The target was a DSBA-like thioredoxin domain-containing protein from Lysobacter, possibly just one domain of it. Its site combined exposed hydrophobic side chains with acidic ones, spread over loops, helices and strands. The binder was a 76-residue minibinder that met this surface with two strands and two helices.

Target sequence: MRSDDPEDHYPLYPLGMLRRHGLIGAQDLAERLPDWTERQLRDAFWPAYRSIRETEAELEQVSGIDGGERVMLLNGLPIFVSEDIWNFQVLAGPELMDRLVAALAHPRPPRT

Starting binder: SPPPFPLVLREFPFSDGGSITLPVPQMQPGQSMDDPEIAEAFKRVKLRYLEEDLARSTEPIARAFLASRIRRVRRN

Folding the sequences together gives this model.
Amino acid sequence: MRSDDPEDHYPLYPLGMLRRHGLIGAQDLAERLPDWTERQLRDAFWPAYRSIRETEAELEQVSGIDGGERVMLLNGLPIFVSEDIWNFQVLAGPELMDRLVAALAHPRPPRT
Amino acid sequence: SPPPFPLVLREFPFSDGGSITLPVPQMQPGQSMDDPEIAEAFKRVKLRYLEEDLARSTEPIARAFLASRIRRVRRN
Repeated sequence: MRSDDPEDHYPLYPLGMLRRHGLIGAQDLAERLPDWTERQLRDAFWPAYRSIRETEAELEQVSGIDGGERVMLLNGLPIFVSEDIWNFQVLAGPELMDRLVAALAHPRPPRT
Repeated sequence: SPPPFPLVLREFPFSDGGSITLPVPQMQPGQSMDDPEIAEAFKRVKLRYLEEDLARSTEPIARAFLASRIRRVRRN
């Protein structure tokens, strides 16, 4: 049974996930790449993620029919991904965010 | 008040074995989130829950999170 803490229930549970894994105030990929559309980020993120991945572990995950929230350790650093049909958000600390942005910049599609 | 579409309770499991239970739009057999009417119904319910919680929230970090999530959902 989940606790009565609002951060363990809808709609604040992703904030609870962020707090548990030290991601409050983390950088937002969309804010690092403000000229990219959400569709561009959604299409390019997972290939970029895989291109920098050396190790990976899942720390926490919630699934639903419209998507879900996940916190992974990517190369030992926490990363939050929220993905549904209306929302795509990636939060990470500065080191991991710098690597993601660099990976996205190099393979940018020429015809999007 | 606006006319509701039928809502049913649905459980959304966490990886730790817990779950979140929410009233969500009832899908008929053969319907899916690929149906734009169904997607719009879920969007409206999601926005309602977010906006209601924002109206009740006083903690600044929670308010910022809710506002950001509302903006993202409305944009799409």

At the outset, the binder's first strand ran along target residues Gln61 to Ile65. Its first helix reached from the target's Tyr10 and Pro11 to Asp84 and Trp86, while its second covered target Leu12, Pro14 and Leu15 and extended to Trp86. All structures and binding effects here were computed, not measured.

The variant combining R10T, M33F and K46R was predicted to lose affinity. In the starting binder, Arg10 and Met33 lay against target Ile65, and Lys46 formed a salt bridge with target Asp84. The variant could not be placed reliably on the target, so no single mutation could be blamed, and the starting design remained the current lead.

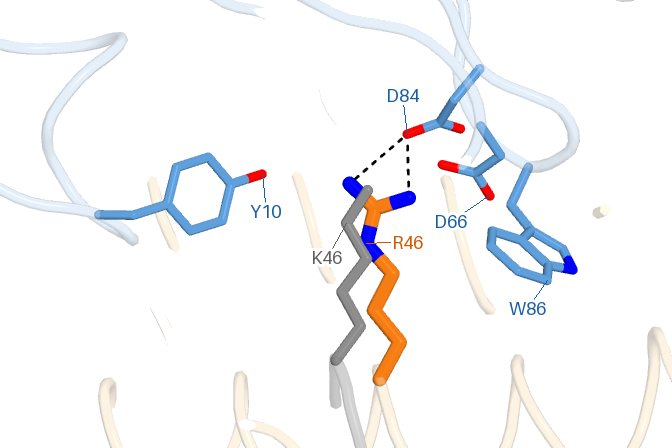
K46R is shown with the old side chain in gray, the new one in orange, and target Tyr10, Asp66, Asp84 and Trp86 in blue. In every panel, a dashed line is a polar contact in that particular model; the description keeps to bonds found in a majority of the models.

For predicted binding, the combination of Q26D, L50Y and I61L was beneficial. In the first helix, binder Tyr50 took over leucine's contact with target Pro11, a plausible source of the gain because aromatic rings stack well on proline. Binder Leu61 only grazed target Leu15, Arg19 and Ile24, and loop position 26 had no lasting contact before or after. All three mutations were carried forward.

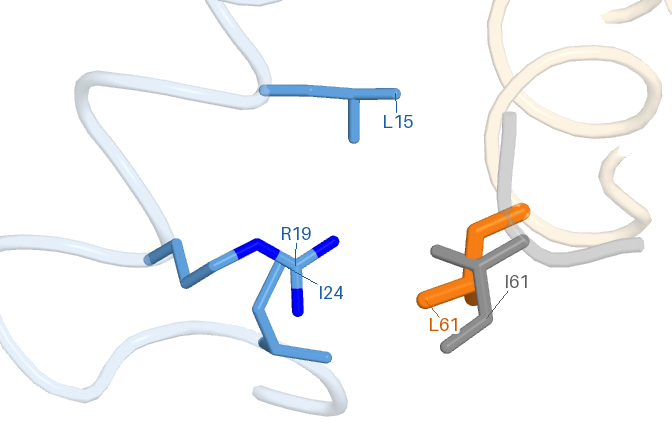
I61L is shown beside target Leu15, Arg19 and Ile24.

Placed in the current lead, F12V, K43M, K46Y and Y49F seemed highly unfavorable to modelled binding. No dependable complex emerged. Binder Lys46 had paired with target Asp66 and Asp84, and tyrosine cannot supply that charge, but the other mutations also altered residues resting on target Ser63, Gly64, Trp86 and Tyr10.

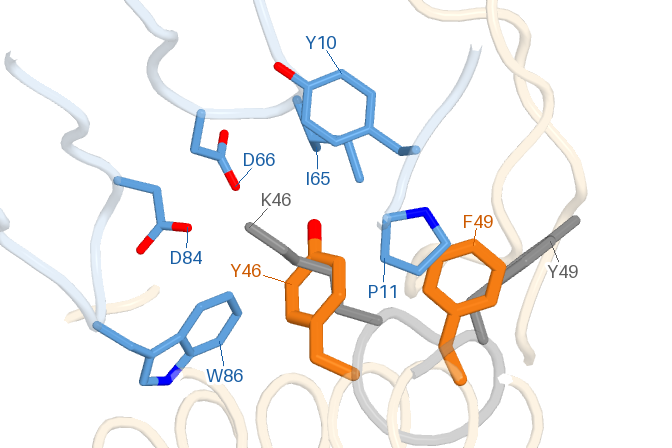
K46Y and Y49F are shown among target Tyr10, Ile65, Asp66, Asp84 and Trp86.

The variant with P13R and F65Y lost a great deal of predicted affinity. Binder Pro13, in the first strand, had only skimmed the target, whereas Phe65, in the second helix, had covered target Leu12, Pro14 and Leu15. With the variant's placement uncertain, the contacts offered no explanation.

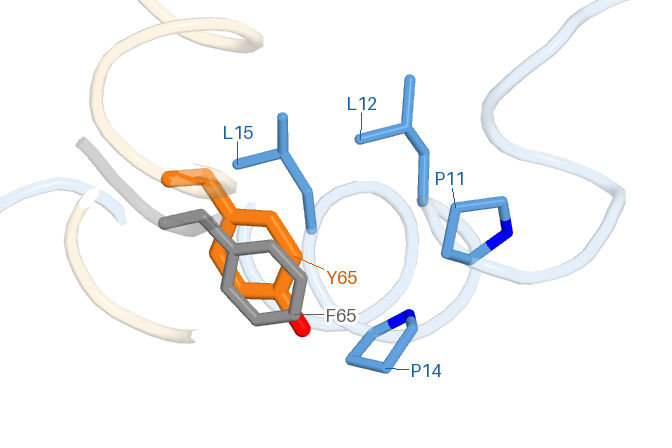
F65Y is shown against target Pro11, Leu12, Pro14 and Leu15.

For computed binding, P13R with S15P was harmful. Binder Arg13 found no stable partner, and loop residue 15 exchanged target Glu60 for Val62. Nearby, binder Phe12 slipped from target Ser63 and Gly64 to Ile65. Since proline restricts the backbone, removing one and adding another may have unsettled this strand.

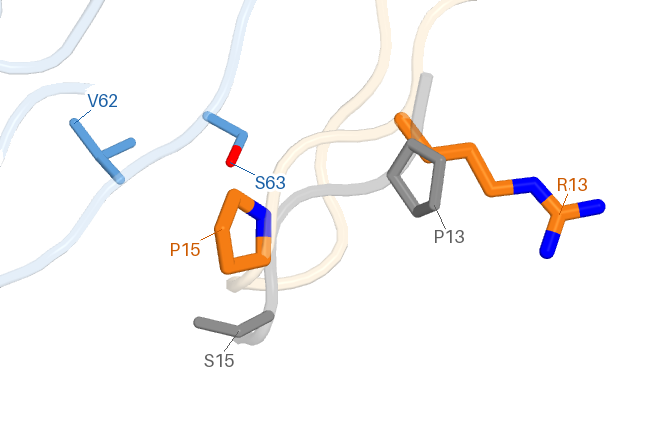
S15P and P13R are shown near target Val62 and Ser63, with the old binder overlaid on the variant's pose.

In the current lead, P13R with A39R appeared unfavorable to predicted binding. Binder Arg13 merely brushed target Ser63, and Arg39, like the alanine it replaced in the first helix, hardly reached target Ile85 and Trp86. The binder's strands gained a contact with target Tyr10 but gave up others with His9, Glu60 and Ser63, perhaps a poor exchange.

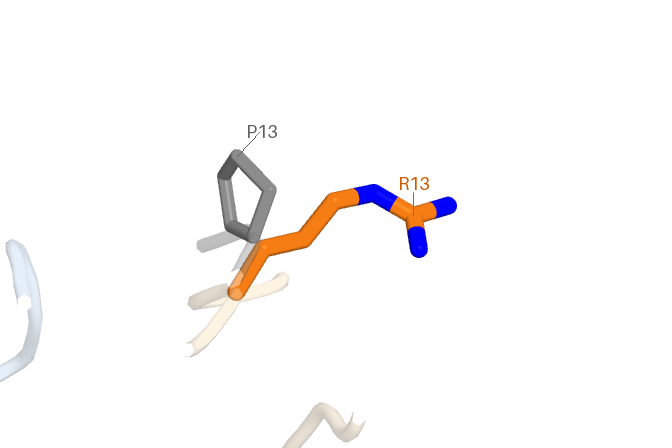
P13R is shown with the old binder overlaid on the variant's pose and no target residue near enough to draw.

The variant carrying F12S, F42D and R69S was predicted to lose much of its affinity, and it had no trustworthy pose. Binder Phe42 had rested on target Ile65, Asp66 and Trp86, where an aspartate would probably be both poorly solvated and repelled. Serine also could not reproduce the salt bridge from binder Arg69 to target Glu69. Either change could have mattered, as could removing the binder's Phe12 ring.

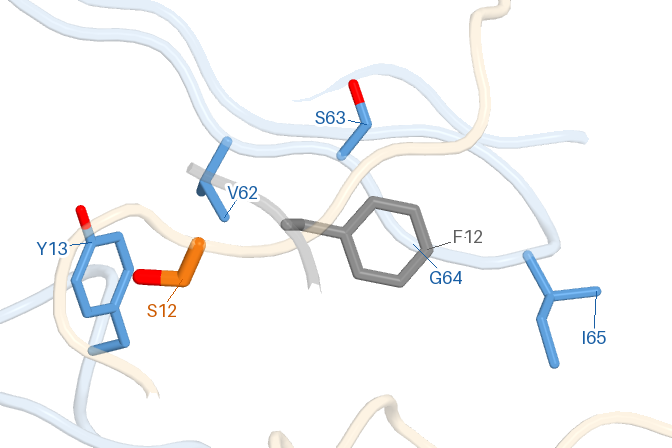
F12S is shown beside target Tyr13 and Val62 to Ile65.

For predicted binding, D53S with F65Y was essentially inconsequential. Binder Ser53 still touched target Pro11, and binder Tyr65 covered the same hydrophobic patch as phenylalanine. The patch therefore seemed able to accept an added hydroxyl, at least in this combination. Neither mutation was adopted from this variant.

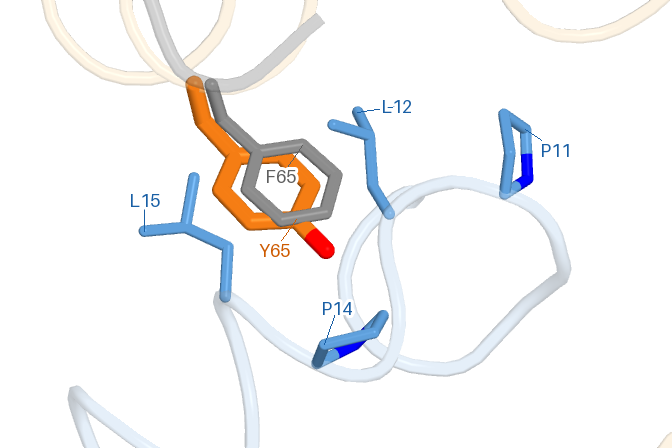
F65Y is shown over target Pro11, Leu12, Pro14 and Leu15.

Introduced together, F14I, K46D and N76S seemed unfavorable to computed binding. Binder Asp46 hydrogen-bonded to target Tyr10, but the salt bridges were gone and its negative charge sat near target Asp66. Binder Ile14 lost phenylalanine's contacts with target Glu60 and Val62, and terminal Ser76 lost asparagine's hydrogen bond to the backbone of target Trp86. Charge repulsion was thus one of several possible costs.

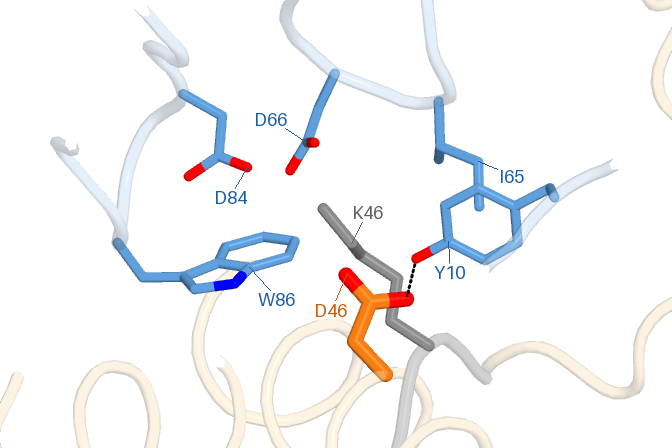
K46D is shown among target Tyr10, Ile65, Asp66, Asp84 and Trp86.

The variant with F12G and D53S gained predicted affinity. Binder Gly12 gave up phenylalanine's contacts with target Ser63 and Gly64, while binder Ser53 stayed on target Pro11, so the contacts did not explain the gain. Glycine may have let the strand relax, and a neutral serine may be easier than aspartate to bury against proline. This variant became the current lead.

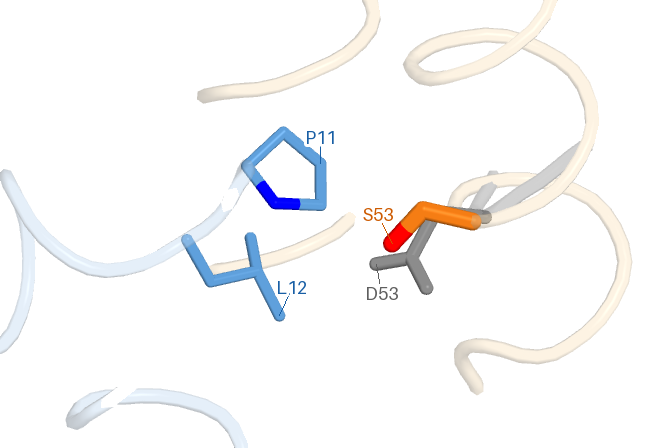
D53S is shown next to target Pro11 and Leu12.

For modelled binding, Y50F with F65V was very harmful. Binder Phe50 kept target Pro11 and also reached Trp86, but binder Val65 left the patch of target Leu12, Pro14 and Leu15 for Tyr13 as the binder shifted. A short, branched valine probably could not cover what an aromatic ring had, although the lost hydroxyl at binder position 50 may also have counted.

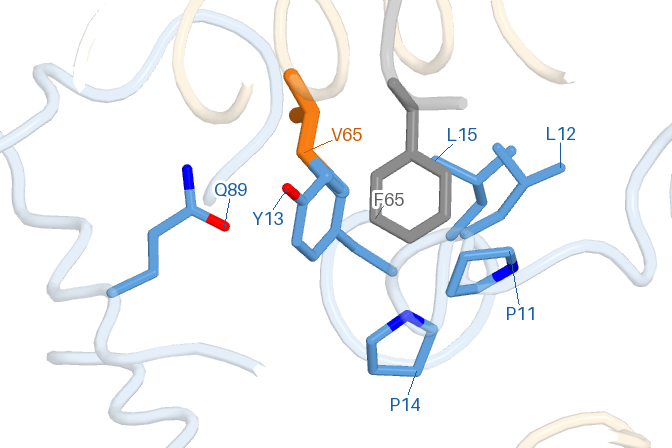
F65V is shown with target Pro11 to Leu15 and Gln89.

Added to the current lead, A39G and Y50L appeared unfavorable to predicted binding. Binder residue 39 stayed at the fringe of target Trp86, and binder Leu50 still met target Pro11, so the contacts revealed little. The result fitted a preference for tyrosine against that proline, but glycine could equally have weakened the first helix.

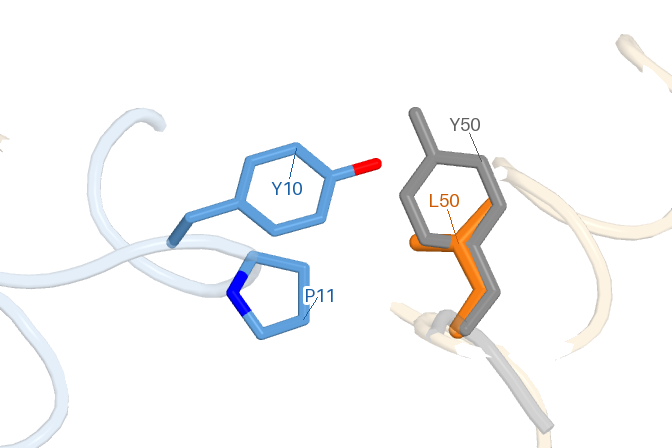
Y50L is shown beside target Tyr10 and Pro11.

The variant combining P13R, S19L, A39R and Y49F made a large gain in predicted affinity. The binder settled into a different pose, in which Arg13 lay against target His9 and formed a backbone-to-backbone hydrogen bond with target Tyr10. Binder Phe49 kept its contact with target Tyr10 and added the hydrophobic Ile65, while binder Arg10 bonded to the backbone of target Gly64. Binder Leu19 and Arg39 made little or no contact.

All four mutations were carried forward. Because P13R and A39R had fared poorly together earlier, any benefit from them apparently depended on context, perhaps on the flexible Gly12 now beside Arg13 or on the accompanying mutations.

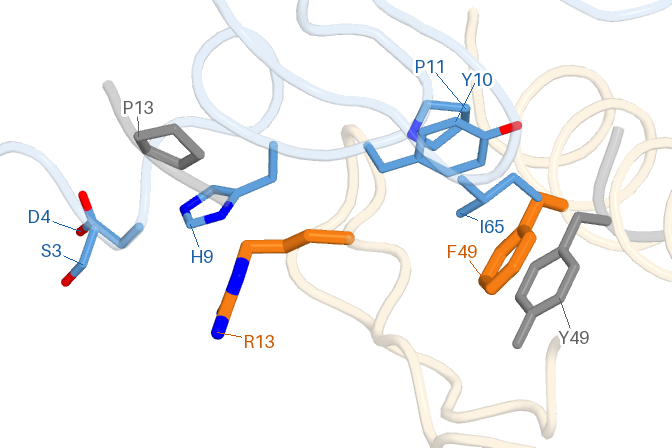
P13R and Y49F are shown near target His9, Tyr10, Pro11 and Ile65, with the old binder overlaid on the variant's pose.

For computed binding, the set of R13F, R39K, A62R and R72E was severely harmful, leaving no credible placement. Binder Arg13 had contacted target His9, and binder Arg72 had hydrogen-bonded to target Asn87. Replacing either could have been costly, as could fitting a long, charged side chain at binder position 62 beside target Leu12 and Leu15.

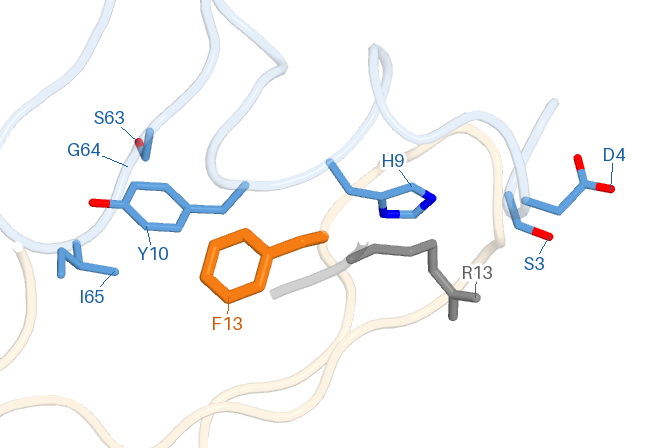
R13F is shown near target Asp4, His9 and Tyr10, with the variant overlaid on the earlier design's pose.

In the current lead, K46R, S57V and N76F seemed strongly unfavorable to predicted binding. Binder Arg46 kept the salt bridges to target Asp66 and Asp84, and the two loop positions kept their partners. Yet the binder moved, and its Arg13 came away from target His9 and Tyr10. Preserving local charge pairs evidently did not guarantee that the wider interface would survive.

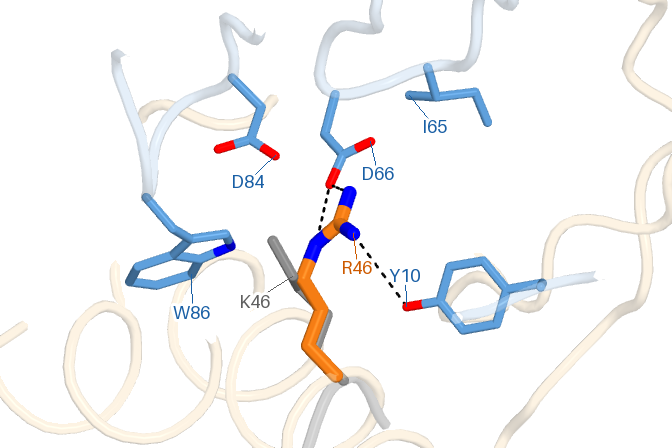
K46R is shown among target Tyr10, Ile65, Asp66, Asp84 and Trp86.

The variant with E11D and F42L suffered a large loss of predicted affinity. Binder Phe42 had spanned target Ile65, Asp66, Ile85 and Trp86, whereas leucine reached only Trp86. The pose shifted and the first strand lost contacts. Binder Glu11 had scarcely met the target, making the missing ring the likelier cause, though it was not tested alone.

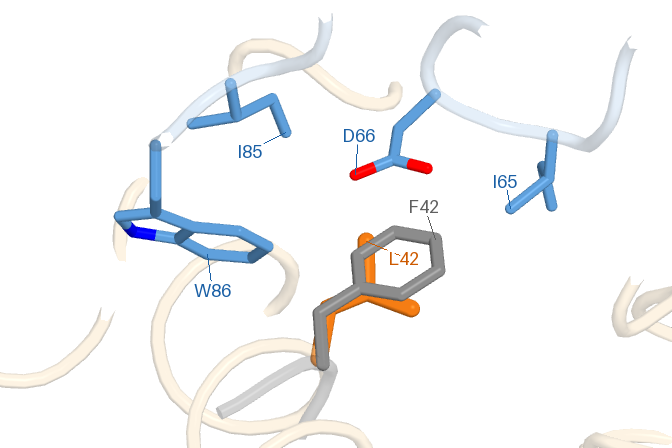
F42L is shown against target Ile65, Asp66, Ile85 and Trp86.

For modelled binding, F42W with A62E was very harmful. Despite its larger ring, binder Trp42 contacted only target Ile65, suggesting that shape mattered more than size. Binder Glu62 also pressed a charged side chain against target Leu12 and Leu15, which alanine had only approached. Either could have caused the loss, and the current lead stood.

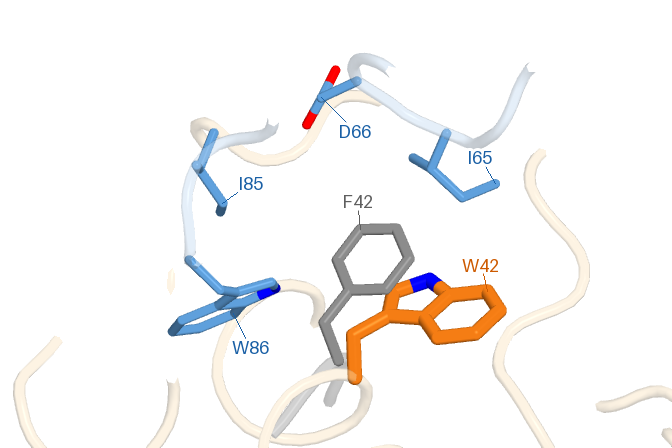
F42W is shown beside target Ile65, Asp66, Ile85 and Trp86.

The best design overall carried F12G, P13R, S19L, Q26D, A39R, Y49F, L50Y, D53S and I61L. It was predicted to bind far better than the starting binder, and its interface was modelled with confidence.

Final binder: SPPPFPLVLREGRFSDGGLITLPVPDMQPGQSMDDPEIREAFKRVKLRFYEESLARSTEPLARAFLASRIRRVRRN

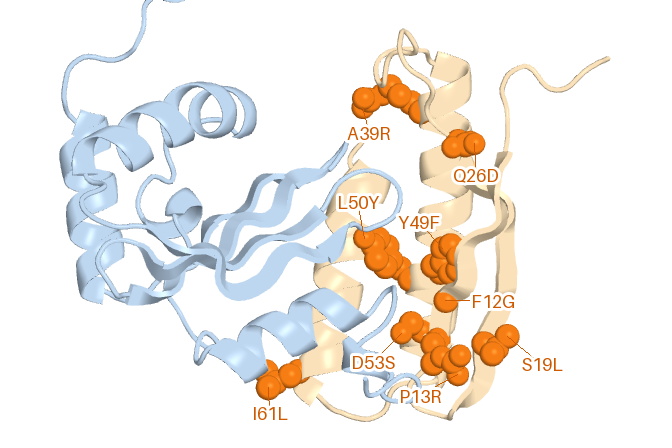
The whole final complex is shown with the target in pale blue, the binder in pale orange and the side chains that differ from the start as orange spheres.

Against this target, the predictions favor a first helix that joins aromatic packing to a well-placed positive charge. That means phenylalanine at binder position 42 against target Ile65, Ile85 and Trp86, and lysine at 46 between target Asp66 and Asp84. The best design also set Phe49 against target Tyr10 and Ile65, and Tyr50 and a small, neutral Ser53 against target Pro11. On the second helix, the predictions favor an aromatic ring at 65 over target Leu12 and Pro14, with arginines at 69 and 72 reaching target Glu69, Asp84 and Asn87. On the first strand, Arg13 was favored only alongside Gly12 and Phe49, in a pose that paired its backbone with target Tyr10.

The predictions argue against a smaller, larger or acidic residue at binder position 42, replacing Lys46, shrinking the side chains at 50 or 65, and putting a charge at 62 beside the target's leucines. Since every variant carried several mutations, each of these preferences is an inference from combinations and is best applied with the neighboring residues in mind.